The target is a transcriptional regulator from Verrucomicrobiota, possibly just one domain of the protein.

Target sequence: MAHKIRLKKVTIVGERVLYDDLIDLLKRHHVSGWTAKNVIGEGSRGVHASDWEGSNTQIYTLVTEQIADAIMDEIAALYFENWSVVVYSQDVEVLRGNKYQAQ

The binder is a nanobody, numbered sequentially along its chain, that starts as: QVQLVESGGGLVQPRGSLRLSCAASGFKGKLIYNSWYRQAPGKEREMVSTIYGFDGDTNYSDSVKGRFTISRDNAKNTVYLHMNSLKPEDTAVYYCNARIPLQNPWGQGTQVTVSS

In silico complex, binder last:
């Protein structure tokens, strides 16, 4: 039977201009990797209808619970007051999860 | 809009001490980090020390570890570099740097000269 490891999927949605700052935050927490895409959303600073790149970025990473909590706390401290940023986590099970538990 | 103003540089003897200050004004948002850099004549600018705004964690280059201490007064938006046991090789222009969302301003630099 395949070995499943429980992790957290942390998802961050924010303005596209924050992409480099958000990636740097993830790197400071030594995440093993991330996935990002441009998205269009309503309720942030509005939708740029002609912008095929989207007005927002969605970034997710698979991490331990301790790292997930640390990421979410720092995002709240740095961005919630002045920026439209959403962050949440979900419980996930992954195969080959050993590489995400390097601590 | 964001302005960083360094002060506290000067001439000091070897094994002496000096405190650099960097006052920030005009920024919005939360500080991600403050850093000190230095550039000696004929050399590239190098990182000296960094302090993170969220948790106050610090980082030092190997050449200054144990001799320099970075600290921050959040109420004054001022970062300090406490330099002890100064050596002639510490002679450089010291630059203040900050990172805030979308912005990475630099100060104008302050000269530190260590001579015997």
């Amino acid at each position: 039977m395949a070995h499943k490891i429980r992790l957290k999927k942390v998802t961050i949605v924010g303005e596209r201009v924050l992409y480099d700052d958000l990636i740097d935050l993830l790197k400071r927490h030594h995440v093993s990797g991330w996935t990002a895409k441009n998205v269009i959303g309503e309720g942030s600073r509005g939708v740029h209808a002609s912008d095929w790149e989207g007005s927002n970025t969605q970034i997710y990473t698979l991490v331990t619970e301790q790292i997930a909590d640390a990421i979410m706390d720092e995002i709240a401290a740095l961005y919630f007051e002045n920026w439209s940023v959403v962050v949440y986590s979900q419980d996930v099970e992954v195969l080959r999860g050993n590489k995400y538990q390097a601590q | 809009q964001v302005q960083l103003v360094e002060s506290g540089g000067g001439l000091v003897q070897p094994r002496g001490s000096l405190r650099l200050s960097c006052a920030a004004s005009g920024f919005k948002g939360k500080l991600i980090y403050n850093s000190w850099y230095r550039q000696a004549p004929g050399k590239e600018r190098e990182m000296v020390s960094t302090i993170y705004g969220f948790d106050g964690d610090t980082n030092y280059s190997d050449s200054v570890k144990g001799r320099f201490t970075i600290s921050r007064d959040n109420a004054k938006n001022t970062v300090y570099l406490h330099m002890n046991s100064l050596k002639p090789e510490d002679t450089a222009v010291y630059y203040c740097n900050a990172r805030i969302p979308l912005q990475n301003p630099w100060g104008q630099g302050t000269q530190v000269t260590v001579s015997s």

The target's site comprises helical residues V17, L18, D21, R28, D73, E74, A77, L78 and Y79, with loop residues E81, N82 and W83. The binder meets this mix of charged and hydrophobic groups with its three CDR loops. Every structure here, and every gain or loss, is a computed estimate and has not been measured. Each mutant is built from, and compared with, the running best, initially the starting design.

How would F54Y, L102A and Q103E change the binder's engagement with the target? They are predicted to strengthen it greatly, and all three are carried forward. In CDR2, Y54 adds a hydroxyl and still rests against target E74 and A77, though no longer D73. In CDR3, the smaller A102 gives up target L18 and W83 but keeps its contact with V17 and its backbone hydrogen bond to D21. E103 makes no lasting contact, while binder I32 newly meets target D21. A smaller residue at 102 may let the loops settle better, but no replacement can be credited individually.

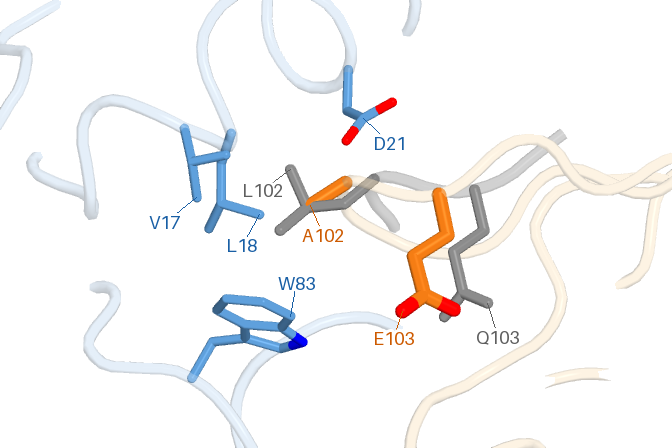
L102A and Q103E near target V17, L18, D21 and W83, with old side chains gray, new ones orange and target residues blue. The close-ups each come from a single predicted structure, whose polar contacts are dashed; the text counts only contacts that most of the models share.

What do G29S, L31T and R99K do to affinity for the target? They lower predicted affinity sharply. In CDR1, G29 only grazes target N82 and L31 grazes target L78, while R99 in CDR3 forms a salt bridge with target D21. The mutant cannot be placed reliably, so its new contacts are unknown.

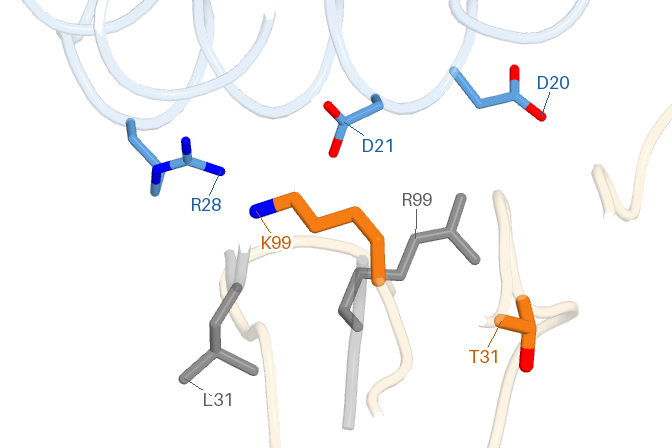
R99K and L31T with target D20, D21 and R28.

What consequence do G29S and R99K alone have for binding? Predicted binding becomes much weaker, again without a dependable pose, so keeping L31 is no rescue. Lysine retains the positive charge that suits target D21, whereas serine may restrict a CDR1 backbone that glycine leaves flexible. This pair cannot separate the two effects.

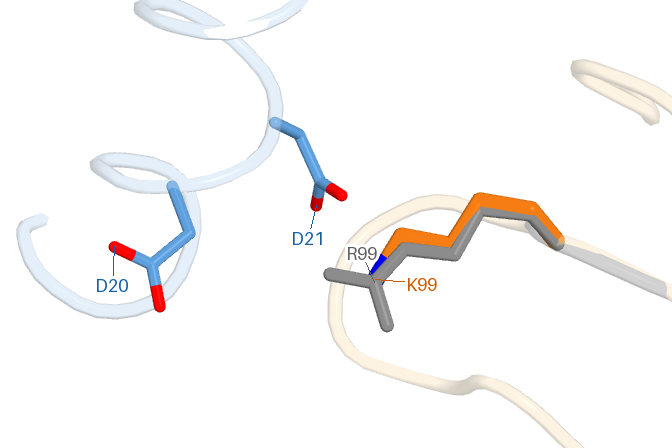
R99K near target D20 and D21, with the mutant laid onto the earlier pose.

If Y54F and I100T went into the binder, would the complex be more or less stable? It is predicted to be far less stable, and its arrangement is uncertain. Y54 loses its hydroxyl beside target E74 and A77, while I100, which brushes target D21, becomes smaller and more polar. The hydroxyl may suit that acidic neighborhood, or isoleucine may support CDR3.

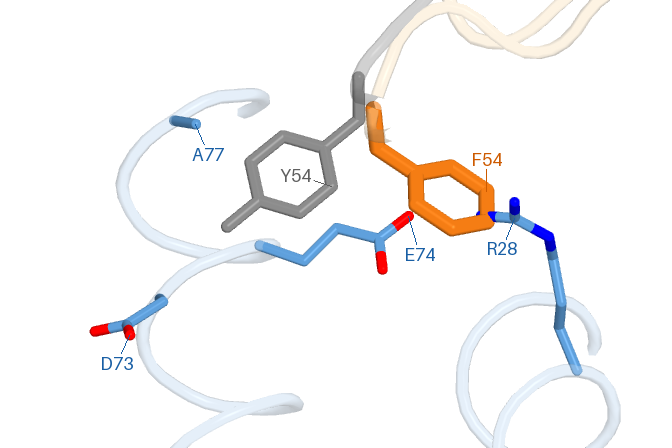
Y54F near target R28, D73, E74 and A77, overlaid on the earlier pose.

Are G29M, L31V and A102V harmful or helpful to the complex? They are very harmful in the model, which finds no convincing placement. Both CDR1 positions have only glancing contacts, but A102 lies against target V17 and bonds through its backbone to target D21. A branched valine could crowd that approach, although the CDR1 replacements may equally be responsible.

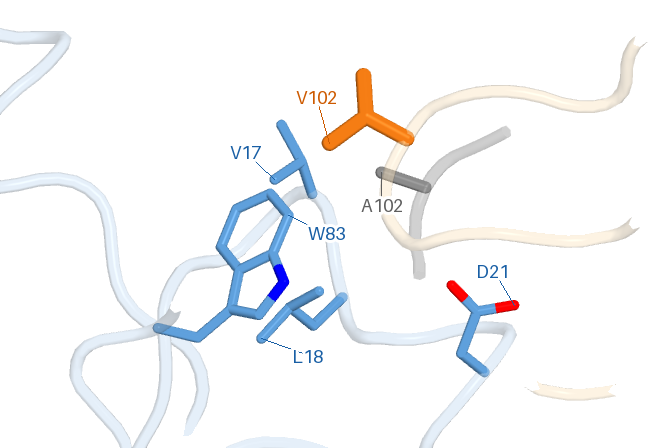
A102V with target V17, L18, D21 and W83.

Is the G29D, Y52F and P101L mutant a better binder than the running best? No, it is predicted to be far poorer, with no clear docking position. It puts a charge at G29, strips the hydroxyl from CDR2's Y52 against target R28, and replaces the proline nestled against target Y79 and W83. Leucine is also hydrophobic, but lacks the ring that stiffens the backbone and may shape CDR3.

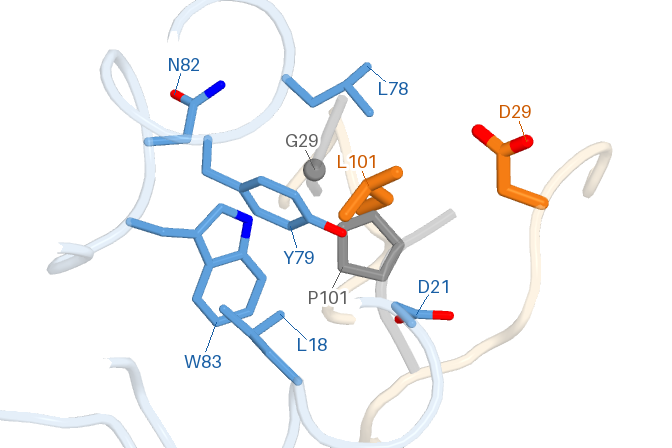
P101L and G29D with target L18, D21, L78, Y79, N82 and W83.

How would D55E and R99G alter engagement? They are expected to weaken it greatly, leaving the pose unresolved. D55 in CDR2 forms a salt bridge with target R28, and glutamate keeps that charge on a longer arm. Glycine at 99 cannot pair with target D21 at all, making it the likelier culprit.

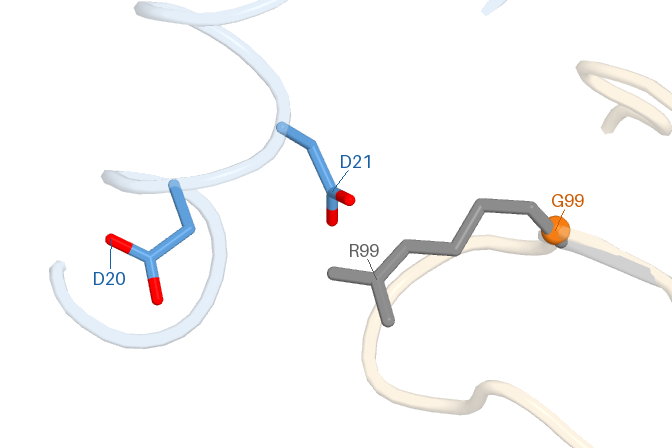
R99G near target D20 and D21, superposed on the earlier pose.

What do K28T and P101R do to affinity? Computed affinity falls steeply, and no trustworthy complex emerges. Binder K28 has no persistent target contact to lose. P101R, however, swaps a compact ring for a long, charged chain beside target Y79 and W83, plausibly spoiling both packing and loop shape.

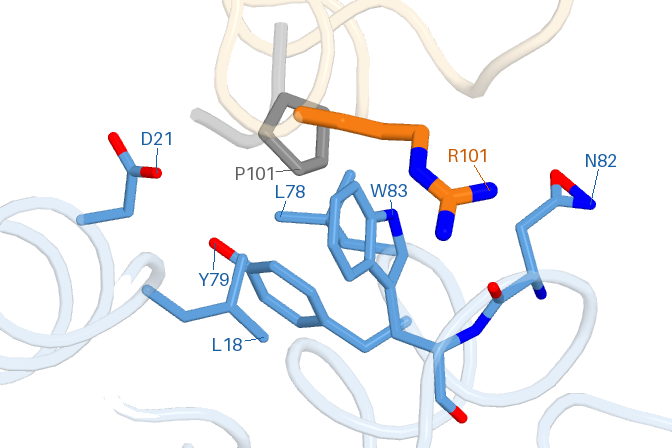
P101R near target L18, D21, L78, Y79, N82 and W83, overlaid on the earlier pose.

What follows for binding from K30R and D57Y? Modelled binding becomes much weaker, with no settled orientation. K30 in CDR1 lies along target L78 and pairs with target E81, and arginine keeps the charge but has a bulkier tip. D57Y removes a CDR2 acid that pairs with target R28. Either salt bridge could be at stake.

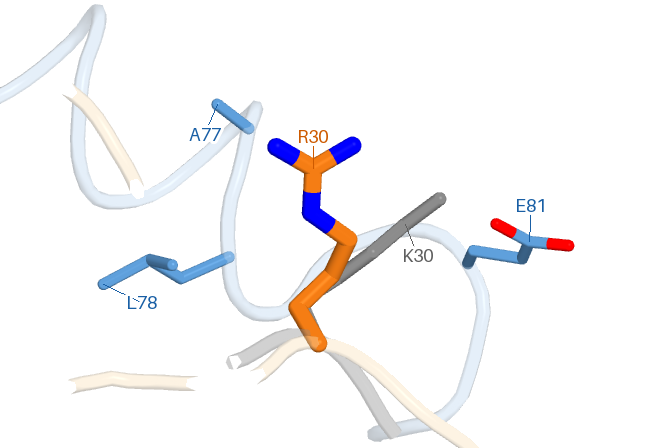
K30R with target A77, L78 and E81.

With K30A, I32M and R99Q, would the complex be more or less stable? It would be much less stable by prediction, and its geometry is unclear. Alanine and glutamine remove the positive partners of target E81 and D21, while methionine alters the side chain resting on D21. Losing both charges against an acidic surface is a reasonable explanation.

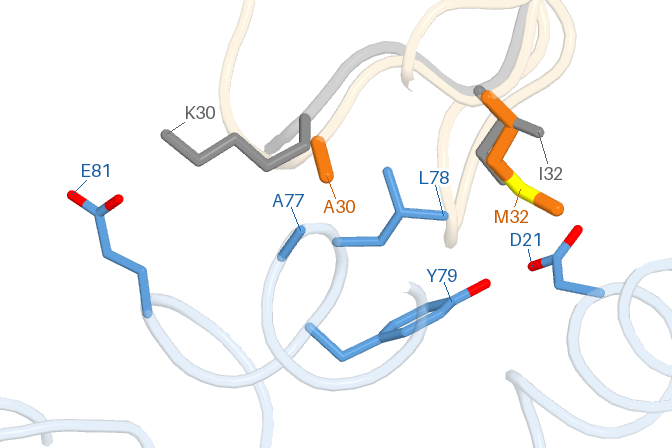
I32M and K30A near target D21, A77, L78, Y79 and E81, laid onto the earlier pose.

Do K28Q and R99Y harm or help the complex? They are predicted to harm it severely, and the binder finds no reliable seat. Since binder K28 makes no steady contact, suspicion falls on tyrosine at 99, which can donate a hydrogen bond but cannot supply a salt bridge to target D21.

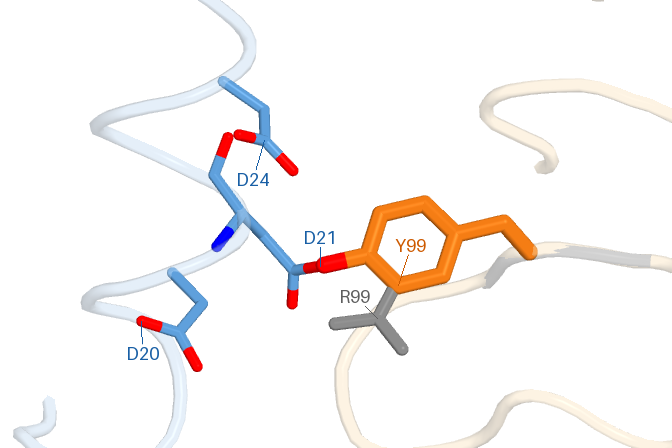
R99Y near target D20, D21 and D24, superposed on the earlier pose.

Does the G29N, Y52R and Y54R version bind better than the running best? No, it is expected to bind far worse, and its contacts cannot be assigned. Besides losing the CDR1 glycine, it replaces the rings lying against target R28, E74 and A77. Arginine at 54 might complement target E74, but at 52 it would face the like charge of target R28.

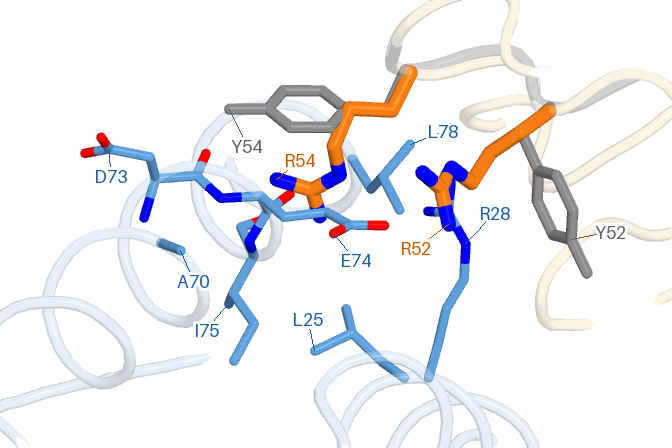
Y54R and Y52R near target L25, R28, A70, D73, E74, I75 and L78, overlaid on the earlier pose.

How would Y54F and A102L change engagement? They weaken predicted engagement greatly. F54 regains target D73, and L102 regains target L18 and W83 while keeping its backbone bond, but binder I32 leaves target D21. Touching more of the target is evidently not enough. This mutant differs from the start only by Q103E, suggesting that the earlier gain needs Y54, A102 or both.

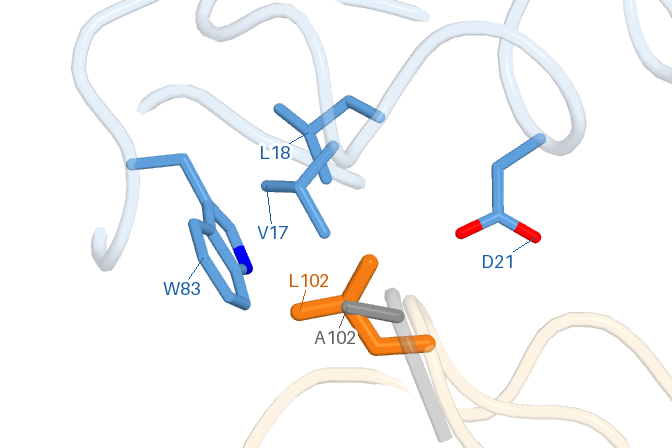
A102L with target V17, L18, D21 and W83.

What do Y54H and D57Y do to affinity? They reduce predicted affinity heavily, with no credible pose. Histidine offers target E74 and A77 a smaller ring, and tyrosine at 57 cannot form a salt bridge with target R28. Both mutants containing D57Y fare badly, which hints that this acid matters without isolating it.

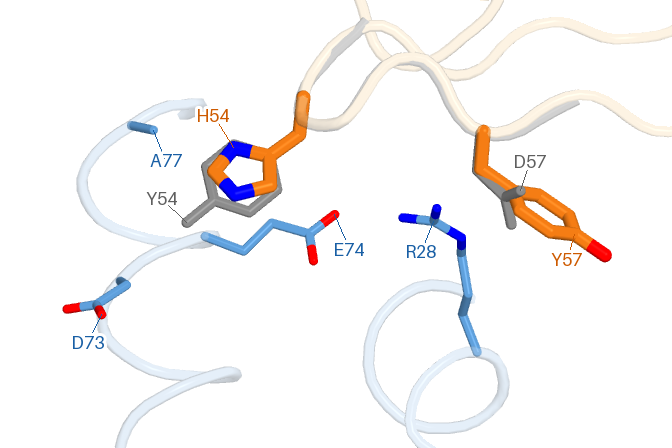
Y54H and D57Y near target R28, D73, E74 and A77, laid onto the earlier pose.

What consequence do G29H, L31A and I32L have for binding? Binding is predicted to become weaker. H29 now rests on target N82 and hydrogen bonds to it, and L32 reaches target L78 and Y79 as well as D21. However, A31 loses its slight touch on target L78, and binder K30 loses its salt bridge to target E81. The added contacts apparently do not repay that disturbance of CDR1.

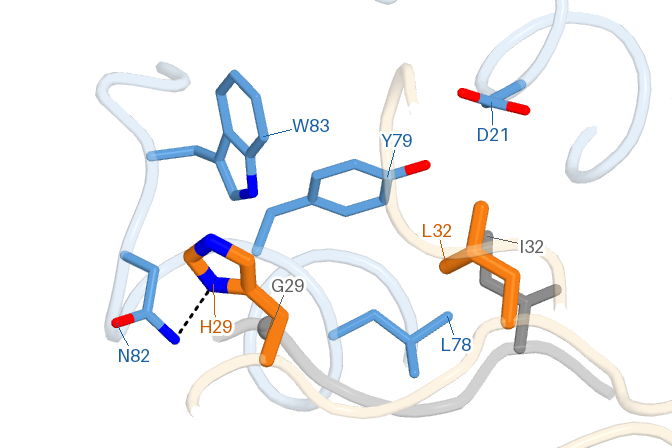
I32L and G29H with target D21, L78, Y79, N82 and W83.

Would D55S and R99K make the complex more or less stable? It is predicted to be more stable, and this mutant becomes the running best. K99 preserves the salt bridge to target D21, while S55 gives up the one to target R28. Binder K30 now also packs against target E81, and binder I32 leaves target D21. These contacts do not clearly explain the gain. Lysine can evidently serve at 99, which points to G29S in the earlier R99K mutants, unless D55S is what makes lysine acceptable.

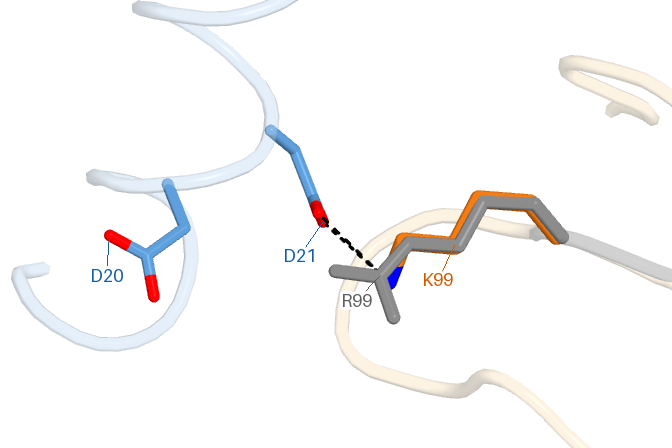
R99K with target D20 and D21.

Are Y54F and I100L harmful or helpful? They are computed to be very harmful, and the binder shifts on the target. Y54 in the running best covers target D73, E74 and A77, whereas F54 misses E74. L100 also loses isoleucine's light contact with target D21. The hydroxyl may help position CDR2, though both replacements could contribute.

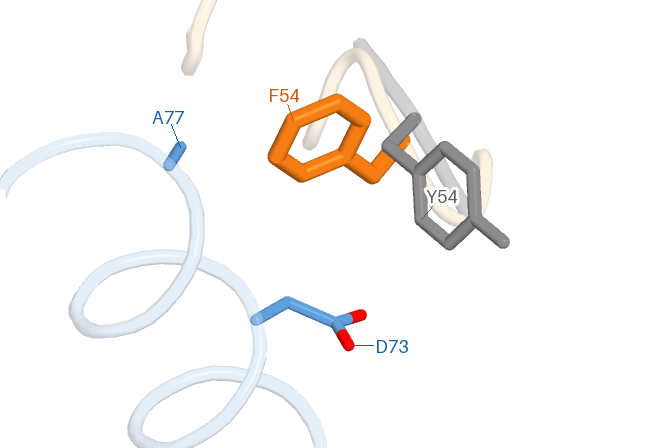
Y54F near target D73 and A77, with the old binder laid onto the new pose.

The best design overall carries F54Y, D55S, R99K, L102A and Q103E. It is predicted to bind far better than the start, with moderate confidence in its interface.

Final sequence: QVQLVESGGGLVQPRGSLRLSCAASGFKGKLIYNSWYRQAPGKEREMVSTIYGYSGDTNYSDSVKGRFTISRDNAKNTVYLHMNSLKPEDTAVYYCNAKIPAENPWGQGTQVTVSS

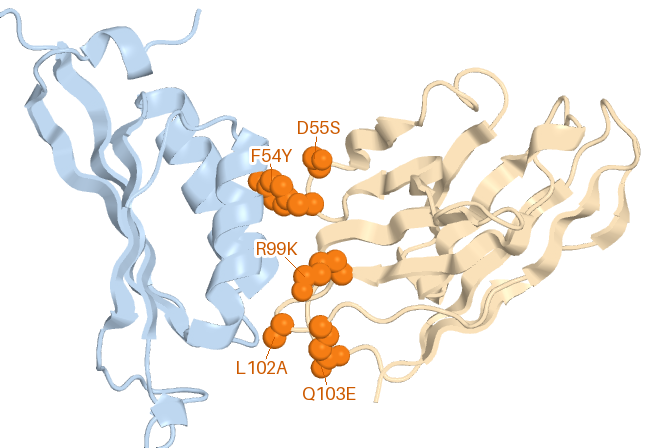
The final complex, with the target pale blue, the binder pale orange and changed side chains as orange spheres.

For this target, the predictions favor positive side chains opposite two acids: lysine at binder position 30 for target E81 and L78, and lysine or arginine at 99 for target D21. They favor tyrosines at 52, against target R28, and at 54, across target D73, E74 and A77. In CDR3, they favor proline at 101 against target Y79 and W83, and a small alanine at 102 that touches target V17 and W83 while its backbone bonds to D21.

The acid at binder position 55 appears dispensable alongside K99. The predictions disfavor mutants that neutralize 30 or 99, enlarge 102, or replace G29, either tyrosine, D57, I100 or P101, and extra contacts alone bring no assured gain. Because every mutant combines replacements, these preferences for individual positions remain inferences.